Nanobody design against a MafI family immunity protein

The target was a MafI family immunity protein from Mucilaginibacter myungsuensis, possibly a single domain of it. The site was a helical surface where hydrophobic side chains lay among acidic and basic ones.

Target sequence: MSYVRNTKVVDDQIMRLLIAAEFLGVSGKEVDSFKEYLEYNETEIAFDFVVNRLYNNNIEISPDVYRLICNISGLLALSNSEYDFIRELIRDDNKIPEPVKLGITKLIGSLDQPRPTDMDL

Starting nanobody sequence: QVQLQESGGGSVQAGGSLRLSCVASGSSIWRYVLDWYRQAPGKQRELVAGIDFTGDTNYGDFVKGRFTISRDNAKNTVYLQMDSLKPEDTAVYYCAAEDVLNPDNEPDYWGHGTQVTVSS

Computed backbone of the complex, before any changes:
Amino acid sequence: MSYVRNTKVVDDQIMRLLIAAEFLGVSGKEVDSFKEYLEYNETEIAFDFVVNRLYNNNIEISPDVYRLICNISGLLALSNSEYDFIRELIRDDNKIPEPVKLGITKLIGSLDQPRPTDMDL
Amino acid sequence: QVQLQESGGGSVQAGGSLRLSCVASGSSIWRYVLDWYRQAPGKQRELVAGIDFTGDTNYGDFVKGRFTISRDNAKNTVYLQMDSLKPEDTAVYYCAAEDVLNPDNEPDYWGHGTQVTVSS
């Protein structure tokens, strides 16, 4: 159970995902409720809720958001298949409006396309 | 949309302390970069302190360790603790919130301001 290691790091990454999710169309009320789980150290629950909300509402994501999800899964030591279903929502990078790409890049920072180690395996 | 309301300003003698509060409504502040700005008569508005959604802080050079920004997301409030106040700190202090996804990197929401007056 390694989800408690780097709690600050994984919580920060989930907060970035929550902000991205709201930008992409998840309601602010729902995002606030998911954030509350982080305040109670329910980190995996918060992550599960936001990823499932993206999927259930058919909210398209960018490759950068997908990589963020993969990185969080790795930090939580989740199996690489647990969230494979989210790949259906990935929109081609060249079809994403430029203001959206810039906003997501600013939010996530320059994630040097990290090689997902634990999530993909 | 978030609305910001400052309080805690007032008059104090040099060397004294004040604590400013800024309460937000309409949206939860945890997602914003929160700032304090100030504007003295005849001067441009200047950044005093900022705190991002991860808790990282930054300060204007003139602060020199005298002020501390903090946030309490549960109370939807941001604070500025001002210690060792000087007459040159006299200004209207503004709370501001910045949406990190907005490409212009400037505050999107502003409070109405609260007056701080430091007498020598």

Numbering ran sequentially along each chain, not by an antibody scheme. Nothing was measured: every structure and every judgment about binding came from computation. Each variant was built on, and compared with, the best design so far, called the reference.

In the starting model, the binder's CDR1 loop placed Trp30 and Arg31 near the target's Ile19 and Asp32. CDR2 placed Phe53 and Thr54 along the same helix as Ile19, while CDR3 reached the target's Phe23, Lys106 and Leu107.

The first variant, V100A in CDR3, was predicted to be very harmful. The binder's Val100 had made a backbone hydrogen bond to the target's Lys106, and with alanine no reliable complex was found. Alanine retains the backbone groups, so that contact did not explain the loss.

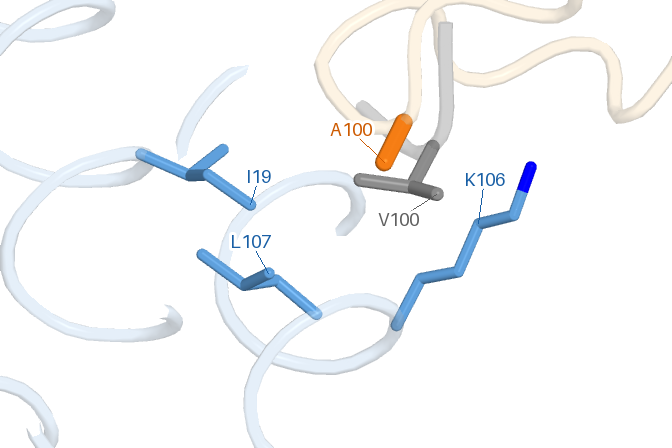
V100A overlaid on the earlier pose near the target's Ile19, Lys106 and Leu107, with the old side chain gray, the new one orange and target residues blue. Throughout, dashed lines are the polar contacts of just the one model drawn; a bond that most other predictions lack is treated as absent in the text.

L101V+P103V, both in CDR3, was predicted to bind better. The binder's Leu101 had packed against the target's Ile19, Phe23, Gly103 and Leu107, and the shorter valine kept all but Ile19. Pro103 had lacked a steady contact, whereas Val103 reached the target's Leu102. Added hydrophobic packing may have helped, although neither replacement was tested alone. This variant became the reference.

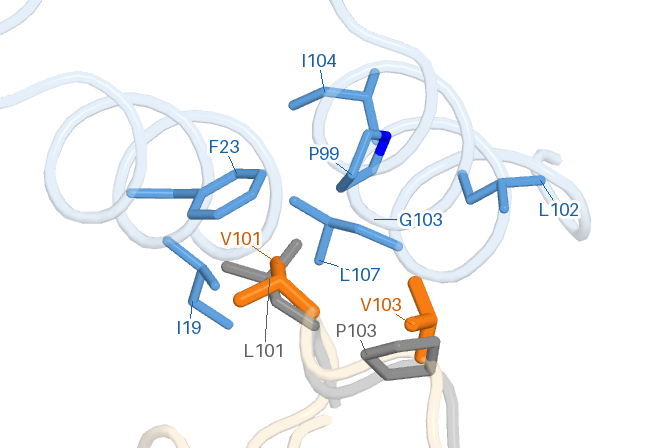
L101V+P103V near the target's Ile19, Phe23, Leu102, Gly103 and Leu107.

V100W was strongly disfavored by the calculation. In the new reference, the binder's Val100 packed against the target's Leu107 as well as bonding to Lys106. With tryptophan the nanobody could not be placed confidently, perhaps because the large ring did not fit.

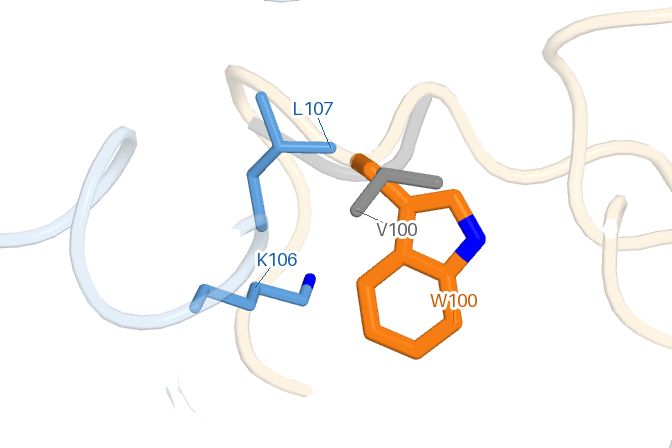
V100W overlaid on the earlier pose beside the target's Lys106 and Leu107.

F53Y+T54I+E98D was predicted to bind much worse. In CDR2, Phe53 had lain against the target's Met15, Arg16, Ile19 and Leu107, and Thr54 had touched Asp12 while forming a backbone hydrogen bond to Lys8. In CDR3, Glu98 had formed a salt bridge with the target's Lys106. No convincing pose remained. A hydroxyl added in a greasy patch, one removed near charges, or a shortened acid could each have been responsible.

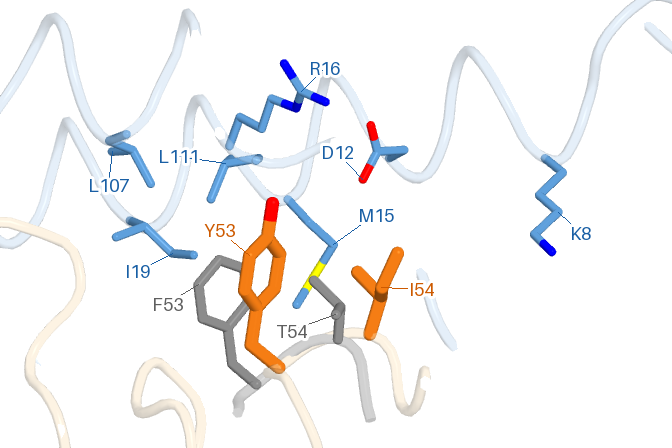
F53Y+T54I near the target's Lys8, Asp12, Met15, Arg16, Ile19 and Leu107.

V100A, now made alongside Val101 and Val103, was predicted to be helpful. Where valine had bonded to the target's Lys106 and packed on Leu107, alanine only grazed these and Ile19. The binder's Trp30 also lost contact with the target's Met15, so the contacts offered no explanation for the gain. The contrast with the first variant suggested that position 100 depended on the rest of its loop. Ala100 joined the reference.

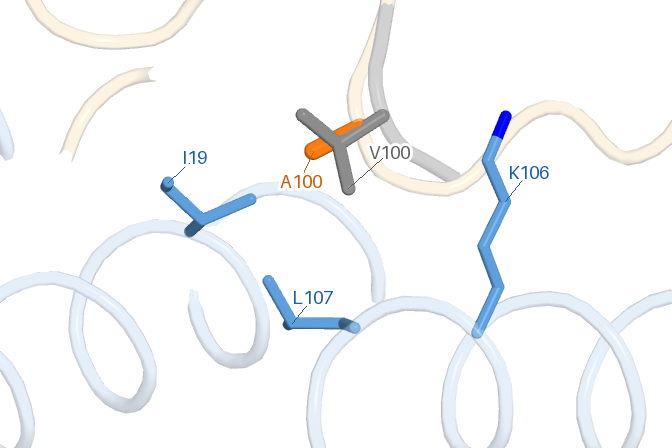
V100A beside the target's Ile19, Lys106 and Leu107.

For R31S+F53V+E98Y, the calculation predicted far worse binding. The binder's Arg31 had packed on the target's Ile19 and formed salt bridges with Glu22 and Asp32, a role that short, neutral serine cannot fill. Valine removed the aromatic ring at 53, and tyrosine removed the charge facing the target's Lys106. The variant had no dependable pose, and the blame could not be apportioned.

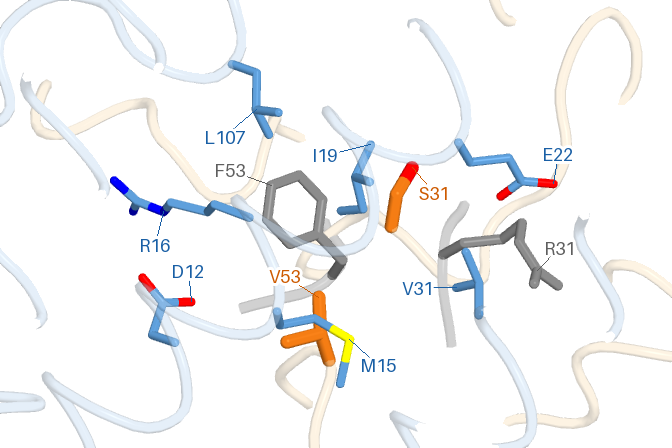
R31S+F53V near the target's Met15, Arg16, Ile19, Glu22 and Leu107.

N105D in CDR3 was predicted to be very harmful. The binder's Asn105 had hydrogen-bonded to the target's Lys106 at the start, but had no steady contact in this reference, and neither did aspartate. The pose nevertheless shifted. Another negative charge in an acidic loop may have altered its shape, though the contacts could not show this.

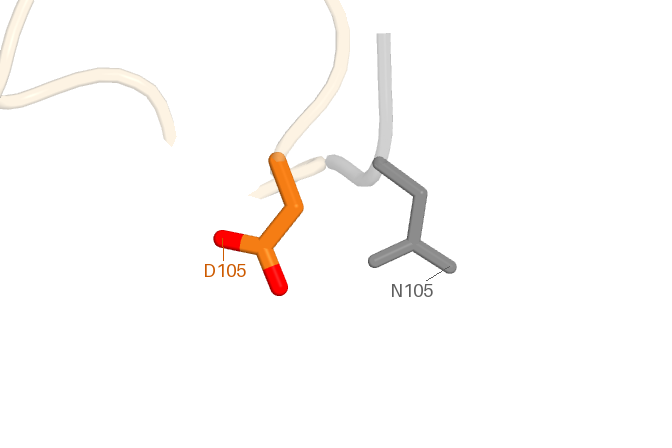
N105D with the old binder overlaid on the new pose, and no target residue near enough to draw.

S28N+W30D in CDR1 was heavily disfavored by the calculation, which gave no trustworthy complex. The binder's Ser28 had only brushed the target's Asp32, but Trp30 had hydrogen-bonded to it and packed on Leu18, Ile19, Val31 and Lys35. Tryptophan combines a broad nonpolar face with a hydrogen-bond donor. Aspartate offers neither and could repel Asp32, making it the likelier cause.

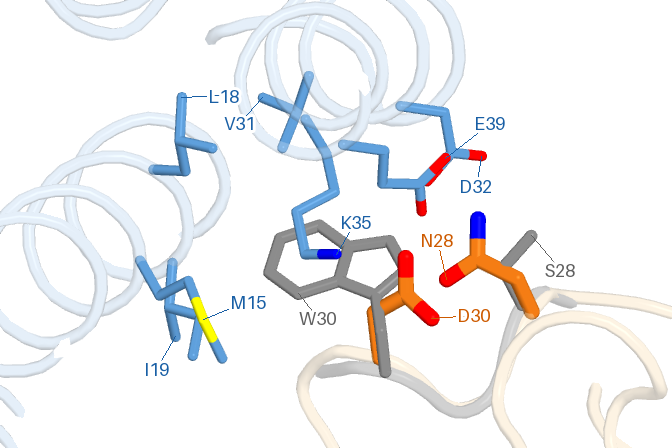
S28N+W30D overlaid on the earlier pose near the target's Leu18, Ile19, Val31, Asp32 and Lys35.

S28R+F53L was predicted to bind far worse. Arginine might have paired with the target's Asp32, which serine had scarcely reached, and leucine kept position 53 hydrophobic, yet no confident arrangement emerged. The flat ring of Phe53 may have covered the target's Met15, Arg16, Ile19 and Leu107 better than leucine could, or the long arginine may have been disruptive.

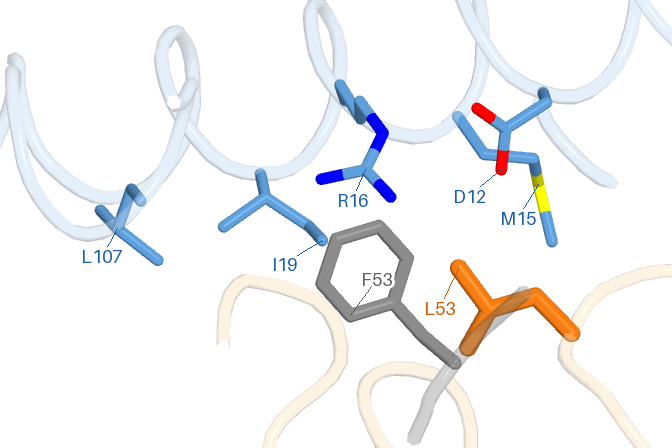
F53L near the target's Asp12, Met15, Arg16, Ile19 and Leu107.

E98I on its own was predicted to be very harmful. It exchanged the binder's acidic partner for the target's Lys106 for a hydrocarbon side chain, and the pose became unreliable. In this version of CDR3, the salt bridge or the loop's balance of charge apparently mattered.

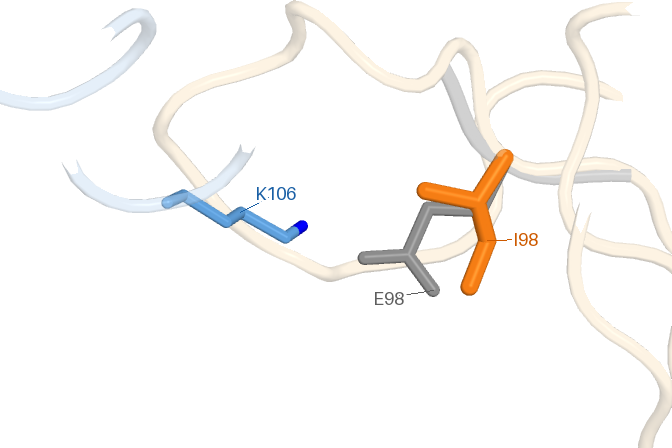
E98I overlaid on the earlier pose beside the target's Lys106.

S28Q+R31G+V101T was strongly disfavored by the calculation. Glutamine lengthened the binder's side chain near the target's Asp32, while glycine removed the one that had bridged Glu22 and Asp32. Threonine resembles valine in shape, but brought a hydroxyl to the position facing the target's nonpolar Phe23 and Leu107. Either of the latter changes could have accounted for the lack of a credible pose.

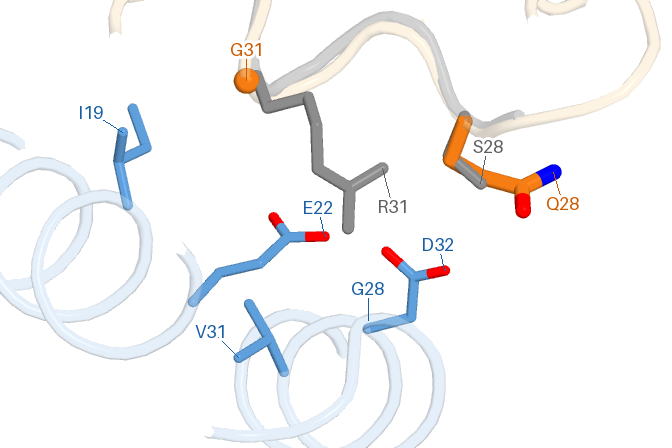
S28Q+R31G overlaid on the earlier pose near the target's Ile19, Glu22, Val31 and Asp32.

With R31Y+F53R+T54I, predicted binding was much worse, and no reliable placement was found. The binder lost its positive charge beside the target's Glu22 and Asp32, and gained one where Phe53 had packed near the target's own Arg16. Both changes plausibly mismatched the surface, and isoleucine also removed a polar group near the target's Asp12.

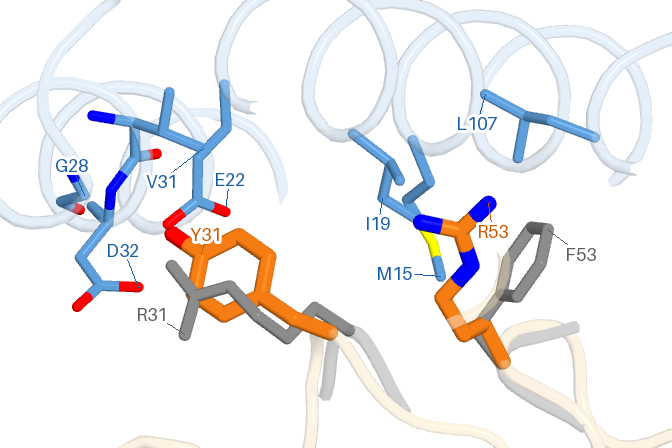
R31Y+F53R overlaid on the earlier pose near the target's Met15, Ile19, Glu22, Asp32 and Leu107.

W30K+T54E+A100M was predicted to do great harm, leaving the pose uncertain. Lysine replaced the binder's broad ring beside the target's Lys35, and glutamate replaced threonine beside the target's Asp12, so like charges may have met in both places. Methionine also added bulk where alanine had made only glancing contact.

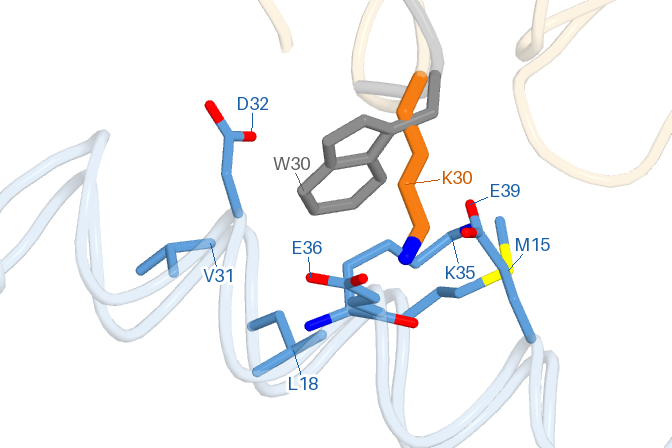
W30K overlaid on the earlier pose near the target's Leu18, Val31, Asp32 and Lys35.

S28D+T54R+V101P was also predicted to bind far worse and lacked a convincing complex. The binder's Asp28 could have repelled the target's Asp32, and Arg54 could have crowded the target's Lys8. Proline restricts the backbone and may have distorted the loop where Val101 had met the target's Phe23, Gly103 and Leu107.

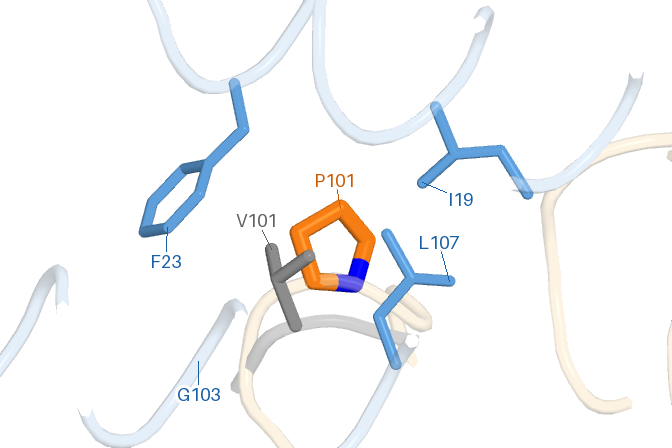
V101P overlaid on the earlier pose near the target's Ile19, Phe23, Gly103 and Leu107.

A100V+V101F+V103I was sharply disfavored by the calculation. The binder's Val100 again packed on the target's Leu107, and Ile103 kept the contact with Leu102. Phe101 retained valine's partners and also reached the target's Ile19, Ala20 and Ile104. The broader contact therefore did not explain the outcome. One possibility was that three enlarged side chains strained the loop.

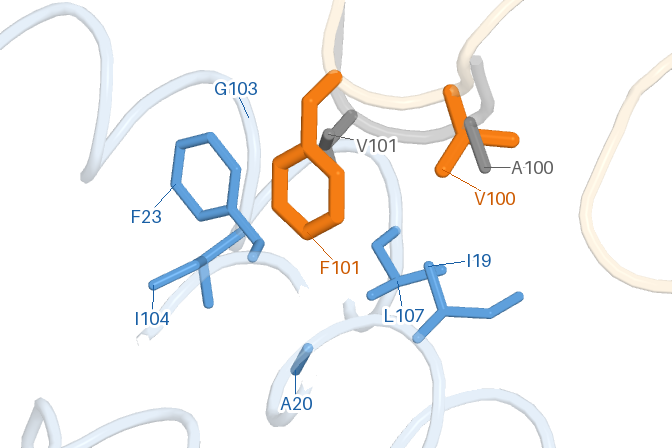
A100V+V101F near the target's Ile19, Ala20, Phe23, Gly103, Ile104 and Leu107.

E98I+D99R+D104N, all in CDR3, was predicted to bind better. The binder's Ile98 gave up the salt bridge to the target's Lys106 and made no steady contact. Asp99 had grazed that lysine, whereas Arg99 grazed the target's Phe23, and position 104 had no steady contact before or after. Elsewhere, the binder's Trp30 regained the target's Met15, and Ala100 packed on Ile19. Since E98I alone had been strongly disfavored, one or both companion replacements evidently changed its effect. Removing acids and adding a base may have reshaped the loop or suited the acidic target. All three were kept.

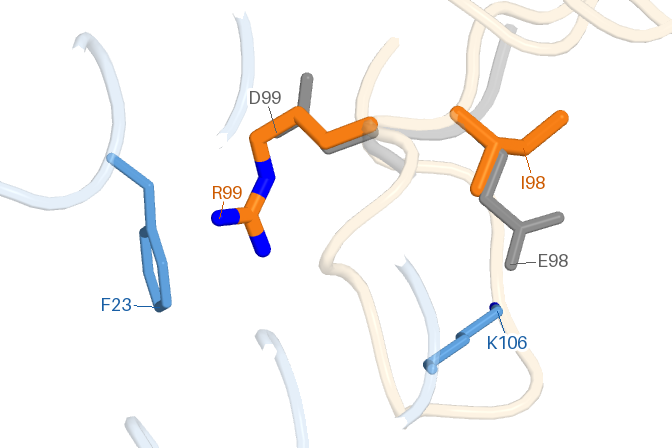
E98I+D99R near the target's Phe23 and Lys106.

This last variant was the best overall. It carried E98I+D99R+V100A+L101V+P103V+D104N, had a confidently modelled interface, and was predicted to bind far better than the starting nanobody.

Final nanobody sequence: QVQLQESGGGSVQAGGSLRLSCVASGSSIWRYVLDWYRQAPGKQRELVAGIDFTGDTNYGDFVKGRFTISRDNAKNTVYLQMDSLKPEDTAVYYCAAIRAVNVNNEPDYWGHGTQVTVSS

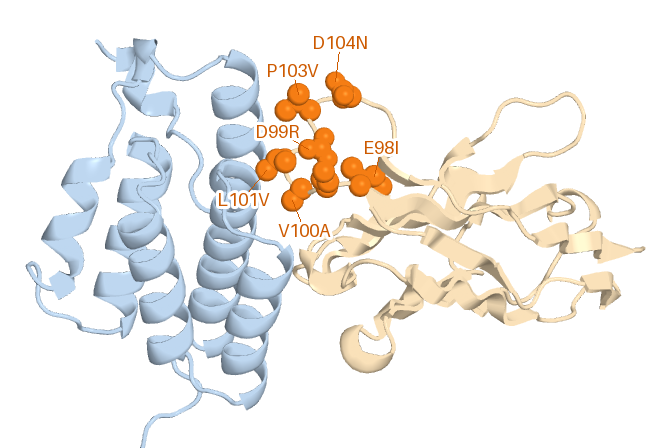
The whole final complex, with the target pale blue, the binder pale orange and side chains differing from the start as orange spheres.

The predictions favored keeping the binder's CDR1 and CDR2 contacts around the target's Ile19: tryptophan at 30 for packing and a hydrogen bond to Asp32, arginine at 31 for Glu22 and Asp32, and phenylalanine at 53 for Met15, Arg16 and Leu107. Small polar residues remained at 28, by the target's Asp32, and at 54, by Lys8 and Asp12. These positions were changed only in combinations, so their individual importance was inferred.

In CDR3, the predictions favored compact hydrophobic side chains: valine at 101 against the target's Phe23, Gly103 and Leu107, valine at 103 against Leu102 and Lys106, and, with those in place, alanine at 100. The backbone of the binder's Asn102 held the target's Lys106, and Glu98 was dispensable only with accompanying changes that made the loop less acidic. The calculations argued against bulk at 100 and 101, an acid at 105, and polar or charged groups in place of the hydrophobic anchors.